Student: The target is xanthine phosphoribosyltransferase, from bacteria, and the binder is a 79-residue minibinder.
Target sequence: MSYNAEKYVTWDEIQGRCLELARQILQTGKTYKKILVITRGGMFPAGILARELDIRHIETVCIDTYDTQTRKEPVLLKTPAVDYTQDVLVVDDLVDTGATLKMLRSMLQDSLVVTIFAKPEGEALVDLYHEKIAQNVWVRFPWDTYRQYVKPLAHEARGDGRD
Starting binder: MSEFLRSFFGSDDDVEFAFLKRLRRILRRNGFDASDPERQKQLKQIYKDFASADDEAESLDDFLEAVPRYAMAFIEKNR

Predicted complex (target, then binder):
């Protein structure tokens, strides 16, 4: 993917966007009993949404990625232990190509999928989002940067040579 | 089924998934409960009608414009 712009997002902006997303969810008129978090990025908006929607049952789907010569592919590390037969609120931070959502489609049939941002290639797979952004914009979330991009502290502490 | 959509989403199942999610969103906004089992059967039939149309979509925009058309037709019929 070639990026031609960056979008910096602050913690305060995340809070405000998630409050508006919570209002949109309430406007559906449906009460959701469970949140399914697509980790790791979904963890941050999910905390705000869980509080604002008063949802205490939170499950995670743990996703990793691996590279191919042409693109990254999601790999499922962990599923929730339960069969989802009721409406579930599914939370991620951003949908790009929708690869993760496609991989999880059997779990997501009766869910409401919400993100903060949506890009065109994945937009059709999301029910609600706060802002649509262009496909070639790199979103820099506050949990991935402090003042500039830095690698995870675990990479420095281990000295594993990957940096 | 549109060859563009199959390629863009990756499979017929992925096209159905995307179609139904957007259809449910539109129906909910218009006061229809989309999670009832009988409603789900009706929505799958709407998808089958969409999928059987040749040359219906040659772009993502065509897909995004088609779903509201099918949704509004259903809403009008069931008003």
Both the structures of the complexes and the verdicts on binding are computed, not measured. What does D13->Y + R25->N + L64->R do to the starting binder?

Tutor: The calculation disfavors it, so the starting binder stays the template. The first two mutations are in helix 2 and the third is in helix 4. Neither version is placed on the target with confidence, so there are no reliable contacts to explain the result.

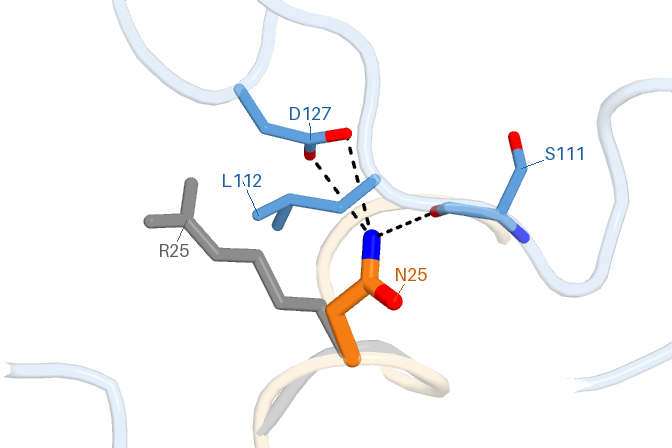
R25->N, with the old side chain in gray, the new one in orange and the target's S111, L112 and D127 in blue; the old binder is laid onto the new pose. The close-ups each come from a single predicted structure, whose polar contacts are dashed; the text follows the consensus of the predictions, so the two can differ.

Student: Next is R22->Q + S35->V + E58->D, with position 22 in helix 2 and the others in loops.

Tutor: This candidate is expected to be a stronger binder, and all three mutations enter the template. The binder now has a trusted position. Q22's side chain hydrogen-bonds to the backbone of the target's A124 and rests against that residue. V35 only grazes the target's K30, Q86 and D110, and D58 has no lasting contact. Q22 has the clearest new role, but the three mutations are not separated.

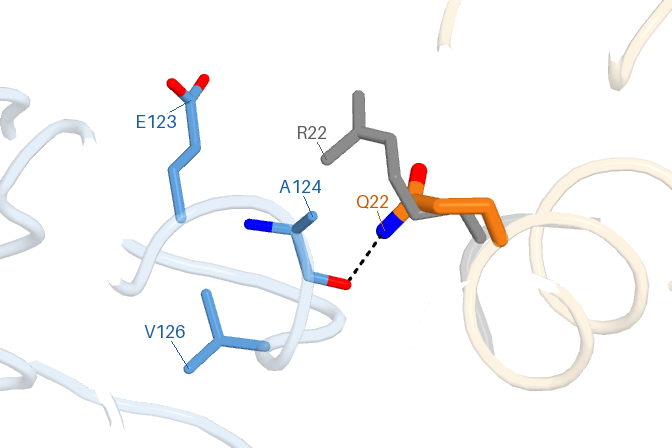
R22->Q beside the target's E123, A124 and V126.

Student: What about Q22->I + R25->Y + R28->M, all in helix 2?

Tutor: A large predicted loss; the template is unchanged. In the template, Q22 holds the backbone of the target's A124, R28 forms a salt bridge with the target's D127, and R25 lightly touches D127. The candidate has no reliable pose. A likely reason is that isoleucine cannot hydrogen-bond through its side chain and methionine carries no charge to pair with D127.

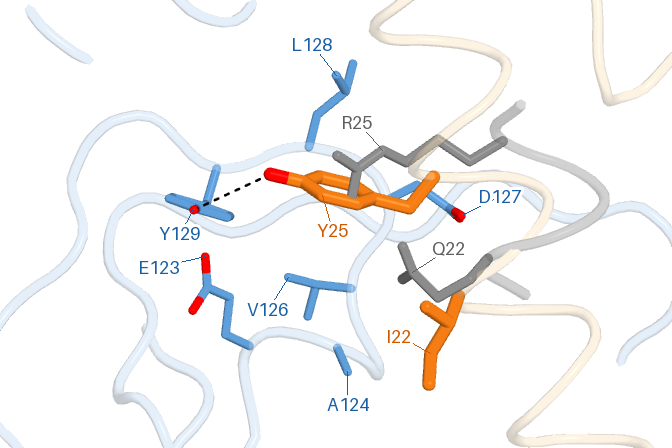
Q22->I and R25->Y near the target's E123, A124, V126, D127, L128 and Y129.

Student: And F17->L + A18->G + V35->F?

Tutor: The modelled interface deteriorates, so the template stands. F17, in helix 2, lies against the target's L101, R105, L108 and L125, while its neighbor A18 sits on A124. V35 has only light contacts to lose. The new pose is unreliable, but leucine is smaller than phenylalanine and may fill the F17 site less well. The separate effects remain unknown.

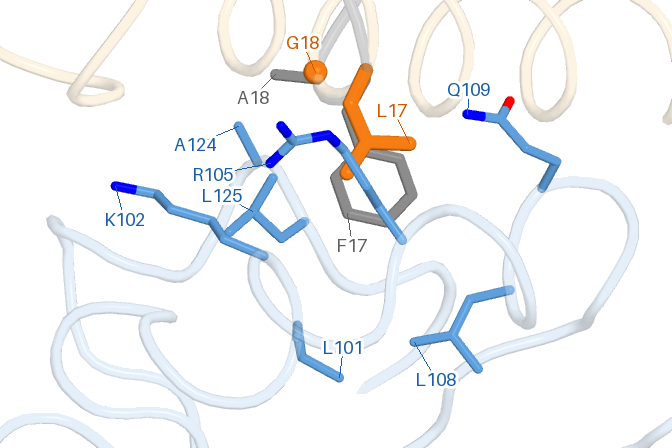
F17->L and A18->G, laid onto the earlier pose, with the target's L101, K102, R105, L108, Q109, A124 and L125.

Student: How does K21->E + R28->W in helix 2 fare?

Tutor: It is expected to be a much weaker binder and is not carried forward. K21 hydrogen-bonds to the backbone of the target's L108 and S111, and it also packs against D127 and pairs with its charge. R28 forms a second salt bridge with D127. The candidate removes both positive charges and puts a negative one at position 21, which probably repels D127. No confident pose remains.

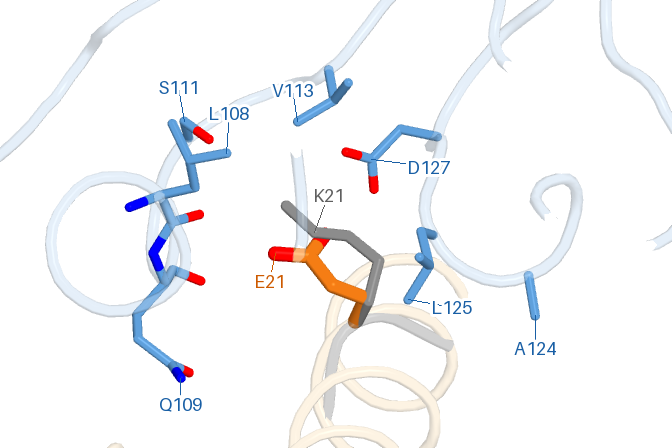
K21->E, laid onto the earlier pose, with the target's L108, Q109, S111, V113, A124, L125 and D127.

Student: Now L23->F in helix 2 + L64->F in helix 4.

Tutor: The calculation favors this pair, and both mutations join the template. Position 23 has no steady target contact before or after. L64 has none either, but F64 packs against the target's E123 and A124, perhaps because its side chain is larger. Elsewhere, D13 now packs on the target's R105 and R28 on L112.

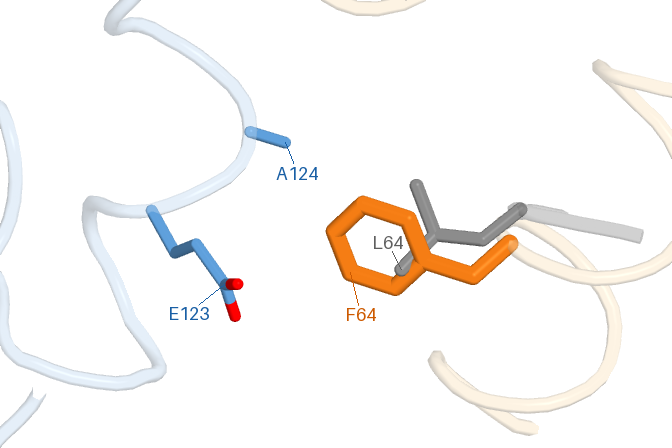
L64->F beside the target's E123 and A124.

Student: What follows from D13->E in helix 2 + Q40->K in helix 3?

Tutor: A predicted gain, so both are kept. E13 still packs on the target's R105 but loses D13's salt bridge with it. Q40 only brushes the target's Q86 and D110, whereas K40 forms a salt bridge with D110, a sensible match of opposite charges. V35 also settles against D110. The gain may come from position 40, though the pair is not split.

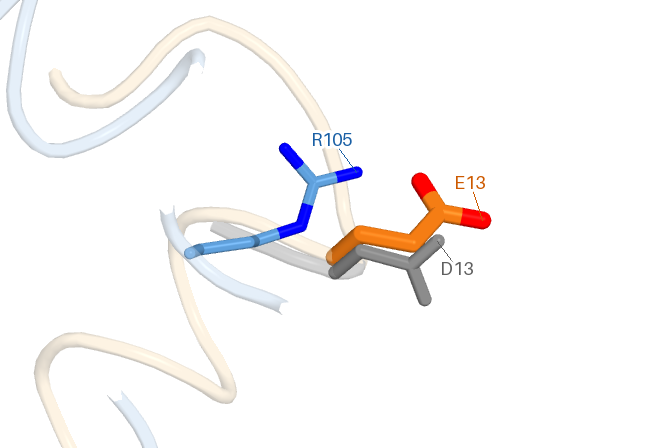
D13->E beside the target's R105.

Student: Consider L20->N in helix 2 + L60->D in helix 4.

Tutor: This one is disfavored, and the template keeps both leucines. Residue 20 lightly touches the target's Q109 either way. L60 loses its slight contact with P120, perhaps because a charged aspartate suits that nonpolar residue poorly. Farther off, F8 loses E121, F64 loses E123, and Q22 loses its bond to the backbone of V126. The contacts cannot assign the blame to one mutation.

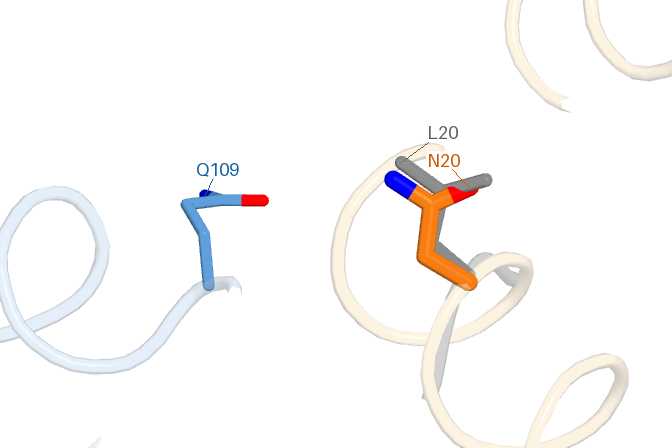
L20->N beside the target's Q109.

Student: What about F8->H in helix 1, with D14->Q + F17->Y + Q22->Y in helix 2?

Tutor: The predicted loss is large, and none of the four is adopted. H8 actually gains hydrogen bonds to the target's K102 and E121. Against that, Q14 gives up D14's salt bridge with R105, Y17 no longer packs on L101 or Q109, and Y22 loses Q22's bonds to the backbone of A124 and V126. A neutral glutamine cannot replace aspartate's charge, which may be part of the cost.

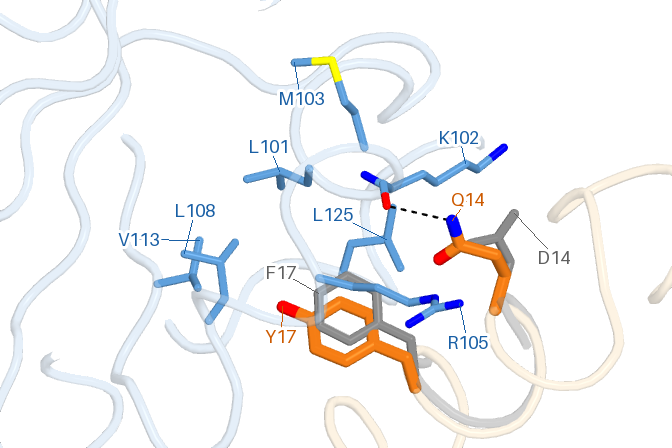
D14->Q and F17->Y near the target's L101, K102, M103, R105, L108, V113 and L125.

Student: Here L20->N returns, with R24->G, R39->T + M72->Q.

Tutor: The modelled interface improves greatly, and all four mutations enter the template. The contacts do not explain why. N20 still only touches the target's Q109, and positions 39 and 72 have no steady contact before or after. G24 even gives up R24's bond to the backbone of Q109 and its salt bridge with D110. F9 now packs on L125 and A18 on A124, but no single mutation can be credited. L20->N is evidently tolerated in this company.

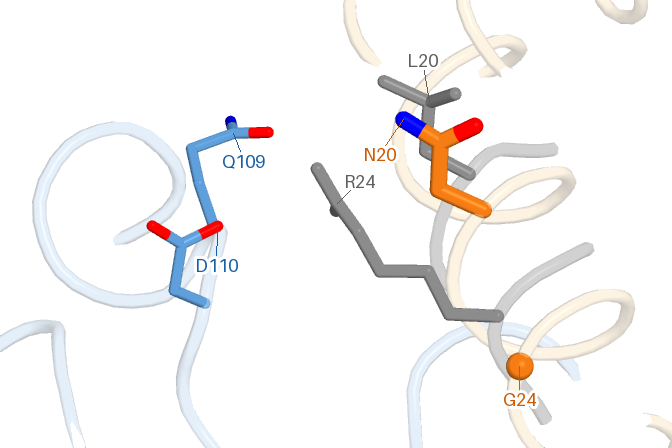
L20->N and R24->G near the target's Q109 and D110.

Student: Does F17->H + K21->R keep the helix 2 contacts?

Tutor: No, it is expected to be a far weaker binder, and the template remains. F17 packs on the target's R105, L108, Q109 and L125; K21 bonds to the backbone of L108 and S111 and pairs with D127. With both changed, the pose is no longer trusted. Histidine is smaller and more polar than phenylalanine, a plausible problem beside the leucines. Arginine keeps the positive charge, so charge alone doesn't account for the result.

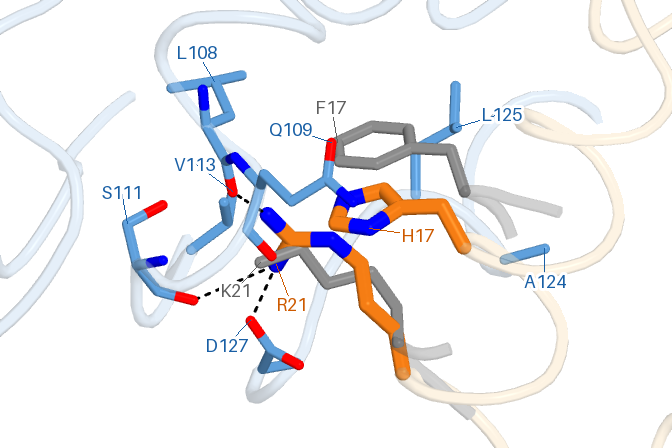
F17->H and K21->R near the target's L108, Q109, S111, V113, A124, L125 and D127.

Student: Try V35->L, K40->F + F63->M.

Tutor: Strongly disfavored by the calculation; nothing is carried forward. L35 gains packing on the target's S111 and L112, and F40 packs on Q109 and D110. But F40 has no charge, so K40's salt bridge with D110 disappears, which may matter. M63 loses a faint touch on A124, and Q22 loses its bond to V126's backbone. Added packing does not rescue this candidate.

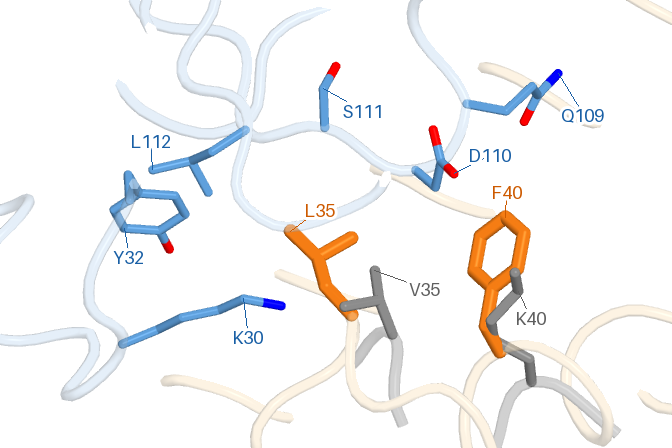
V35->L and K40->F near the target's K30, Y32, Q109, D110, S111 and L112.

Student: And K21->D + F63->W?

Tutor: The modelled interface deteriorates sharply, so the template holds. D21 places a negative charge where K21 paired with the target's D127, and repulsion is a likely cost. F63 has only a light contact with A124 to begin with. The pose is lost, and the share due to F63->W is unknown.

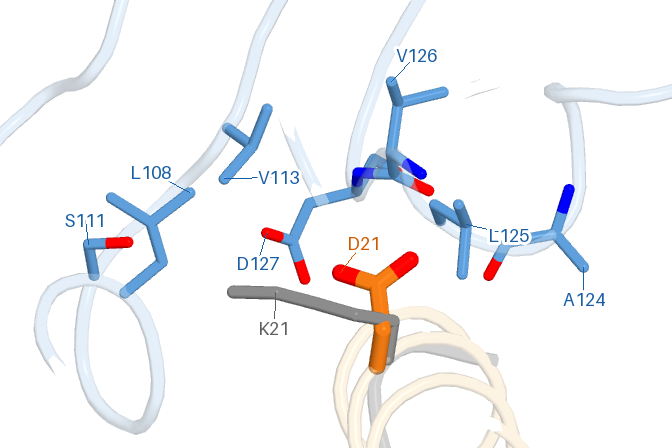
K21->D, laid onto the earlier pose, with the target's L108, S111, V113, A124, L125, V126 and D127.

Student: What if K21->R comes with D33->L, in a loop?

Tutor: Another large predicted loss, leaving the template as it is. R21 reproduces every K21 contact: the bonds to the backbone of L108 and S111, the packing on L125 and D127, and the salt bridge with D127. L33 trades a light touch on the target's K30 for light touches on T28 and G29. F9 loses L125, F17 loses Q109 and V35 loses D110. Those losses accompany the result, but don't show which mutation causes it.

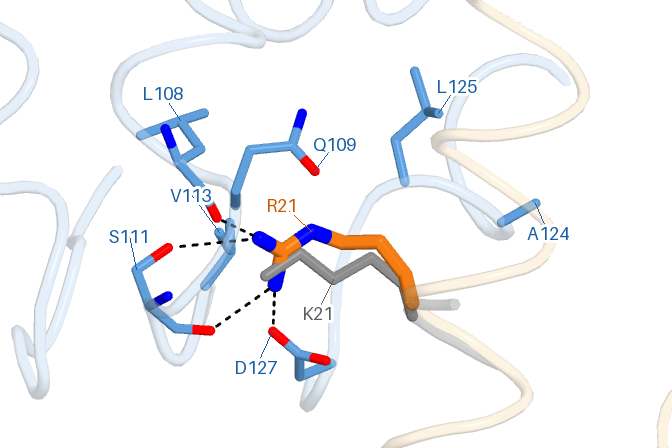
K21->R near the target's L108, Q109, S111, V113, A124, L125 and D127.

Student: How about R25->F, D33->N + V35->K?

Tutor: It is predicted to bind much more weakly, and the template is kept. F25 leaves the target's Y129 for L112, D127 and L128. K35 gains a salt bridge with D87 and a bond to Q86's backbone, while N33 loses its touch on K30. Yet F9 loses L125, F17 loses L108 and A18 loses A124. New contacts at the edge may not repay losses among these nonpolar ones.

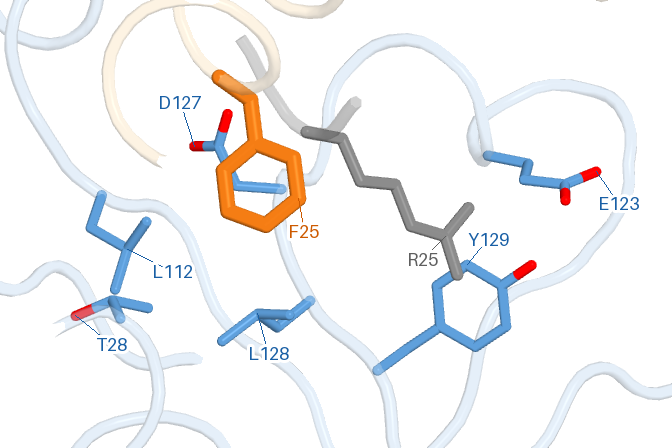
R25->F near the target's T28, L112, E123, D127, L128 and Y129.

Student: Next, A18->I, N20->Y, R28->L + D33->N.

Tutor: The calculation heavily disfavors it, and the template is unchanged. A18 packs on the target's A124; R28 packs on T28 and L112 and pairs with D127. N20 and D33 have only light contacts. Uncharged leucine cannot keep the salt bridge, a likely part of the loss, but no confident pose survives to separate the four.

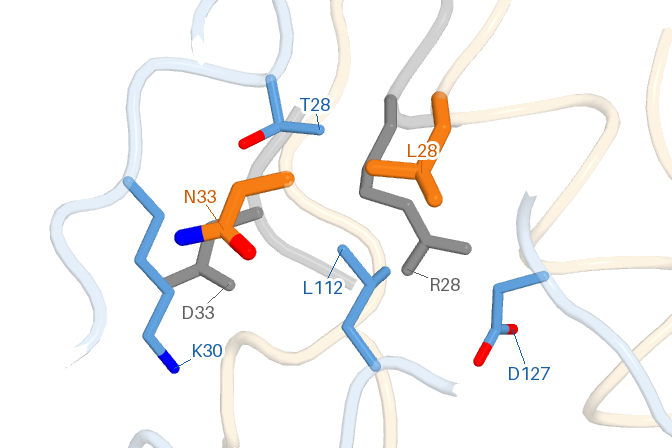
R28->L and D33->N near the target's T28, K30, L112 and D127.

Student: Then D33->N + F64->L?

Tutor: A steep predicted loss, so F64 and D33 both stay. L64 loses the packing on the target's E123 and A124, consistent with leucine being smaller. N33 loses the light touch on K30. The loss cannot be pinned on either one alone.

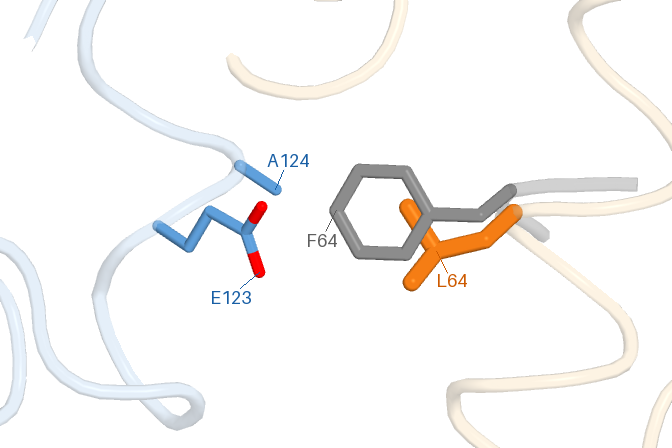
F64->L beside the target's E123 and A124.

Student: What does F9->H in helix 1 + Q22->L in helix 2 do?

Tutor: It is expected to be a far weaker binder, and the template survives. H9 keeps the backbone hydrogen bond to the target's K102 and adds a side-chain one, but stops packing on A124 and L125. L22 cannot hydrogen-bond through its side chain, so Q22's bonds to the backbone of A124 and V126 go. Both losses plausibly contribute.

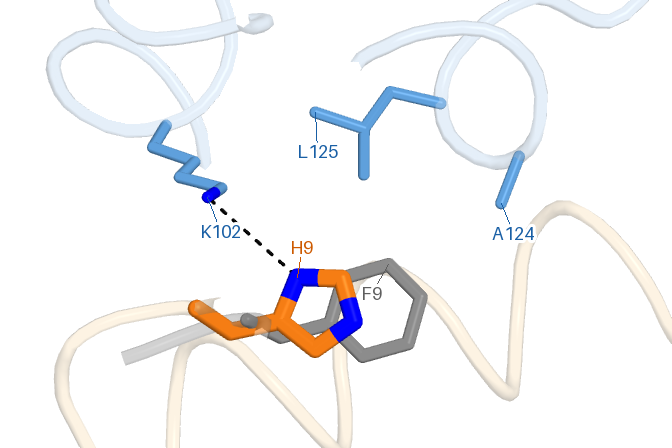
F9->H near the target's K102, A124 and L125.

Student: Which design is the overall best?

Tutor: The template that took in L20->N + R24->G + R39->T + M72->Q, on top of the earlier gains. It is predicted to be far better than the starting binder, with a confident modelled interface.
Final binder: MSEFLRSFFGSDEDVEFAFNKQFGRILRRNGFDAVDPETKKQLKQIYKDFASADDEADSLDDFFEAVPRYAQAFIEKNR

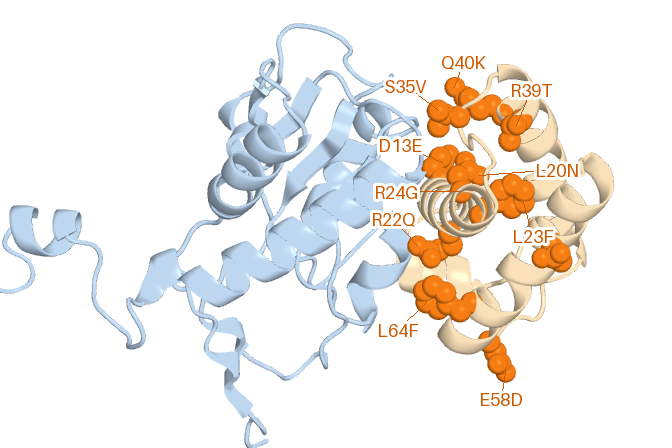
The whole final complex, with the target in pale blue, the binder in pale orange and the side chains that differ from the start as orange spheres.

Student: So what does this target want from a binder?

Tutor: The predictions favor a helix 2 that combines nonpolar packing with well-placed polar groups. F17 suits the patch around the target's R105, L108 and L125; leucine, tyrosine and histidine all appear in losing candidates. Small A18 sits on A124, and neither glycine nor isoleucine appears in a winner. From helix 1, F9 adds packing on A124 and L125.

Position 22 favors glutamine, whose side chain reaches the backbone of A124 and V126; isoleucine, leucine and tyrosine all lose those bonds. K21 and R28 both pair with D127, so avoid negative or uncharged replacements there. Even arginine at 21 appears only in losing candidates, though never alone. K40 offers a positive charge to D110, and D14 a negative one to R105. F64 is favored over leucine for packing on E123 and A124.

Some doubt remains, since every candidate combines mutations. D33 is best left alone for now, although its own effect is never isolated. The largest gain has no clear explanation in the contacts, and more contacts do not always mean a better prediction.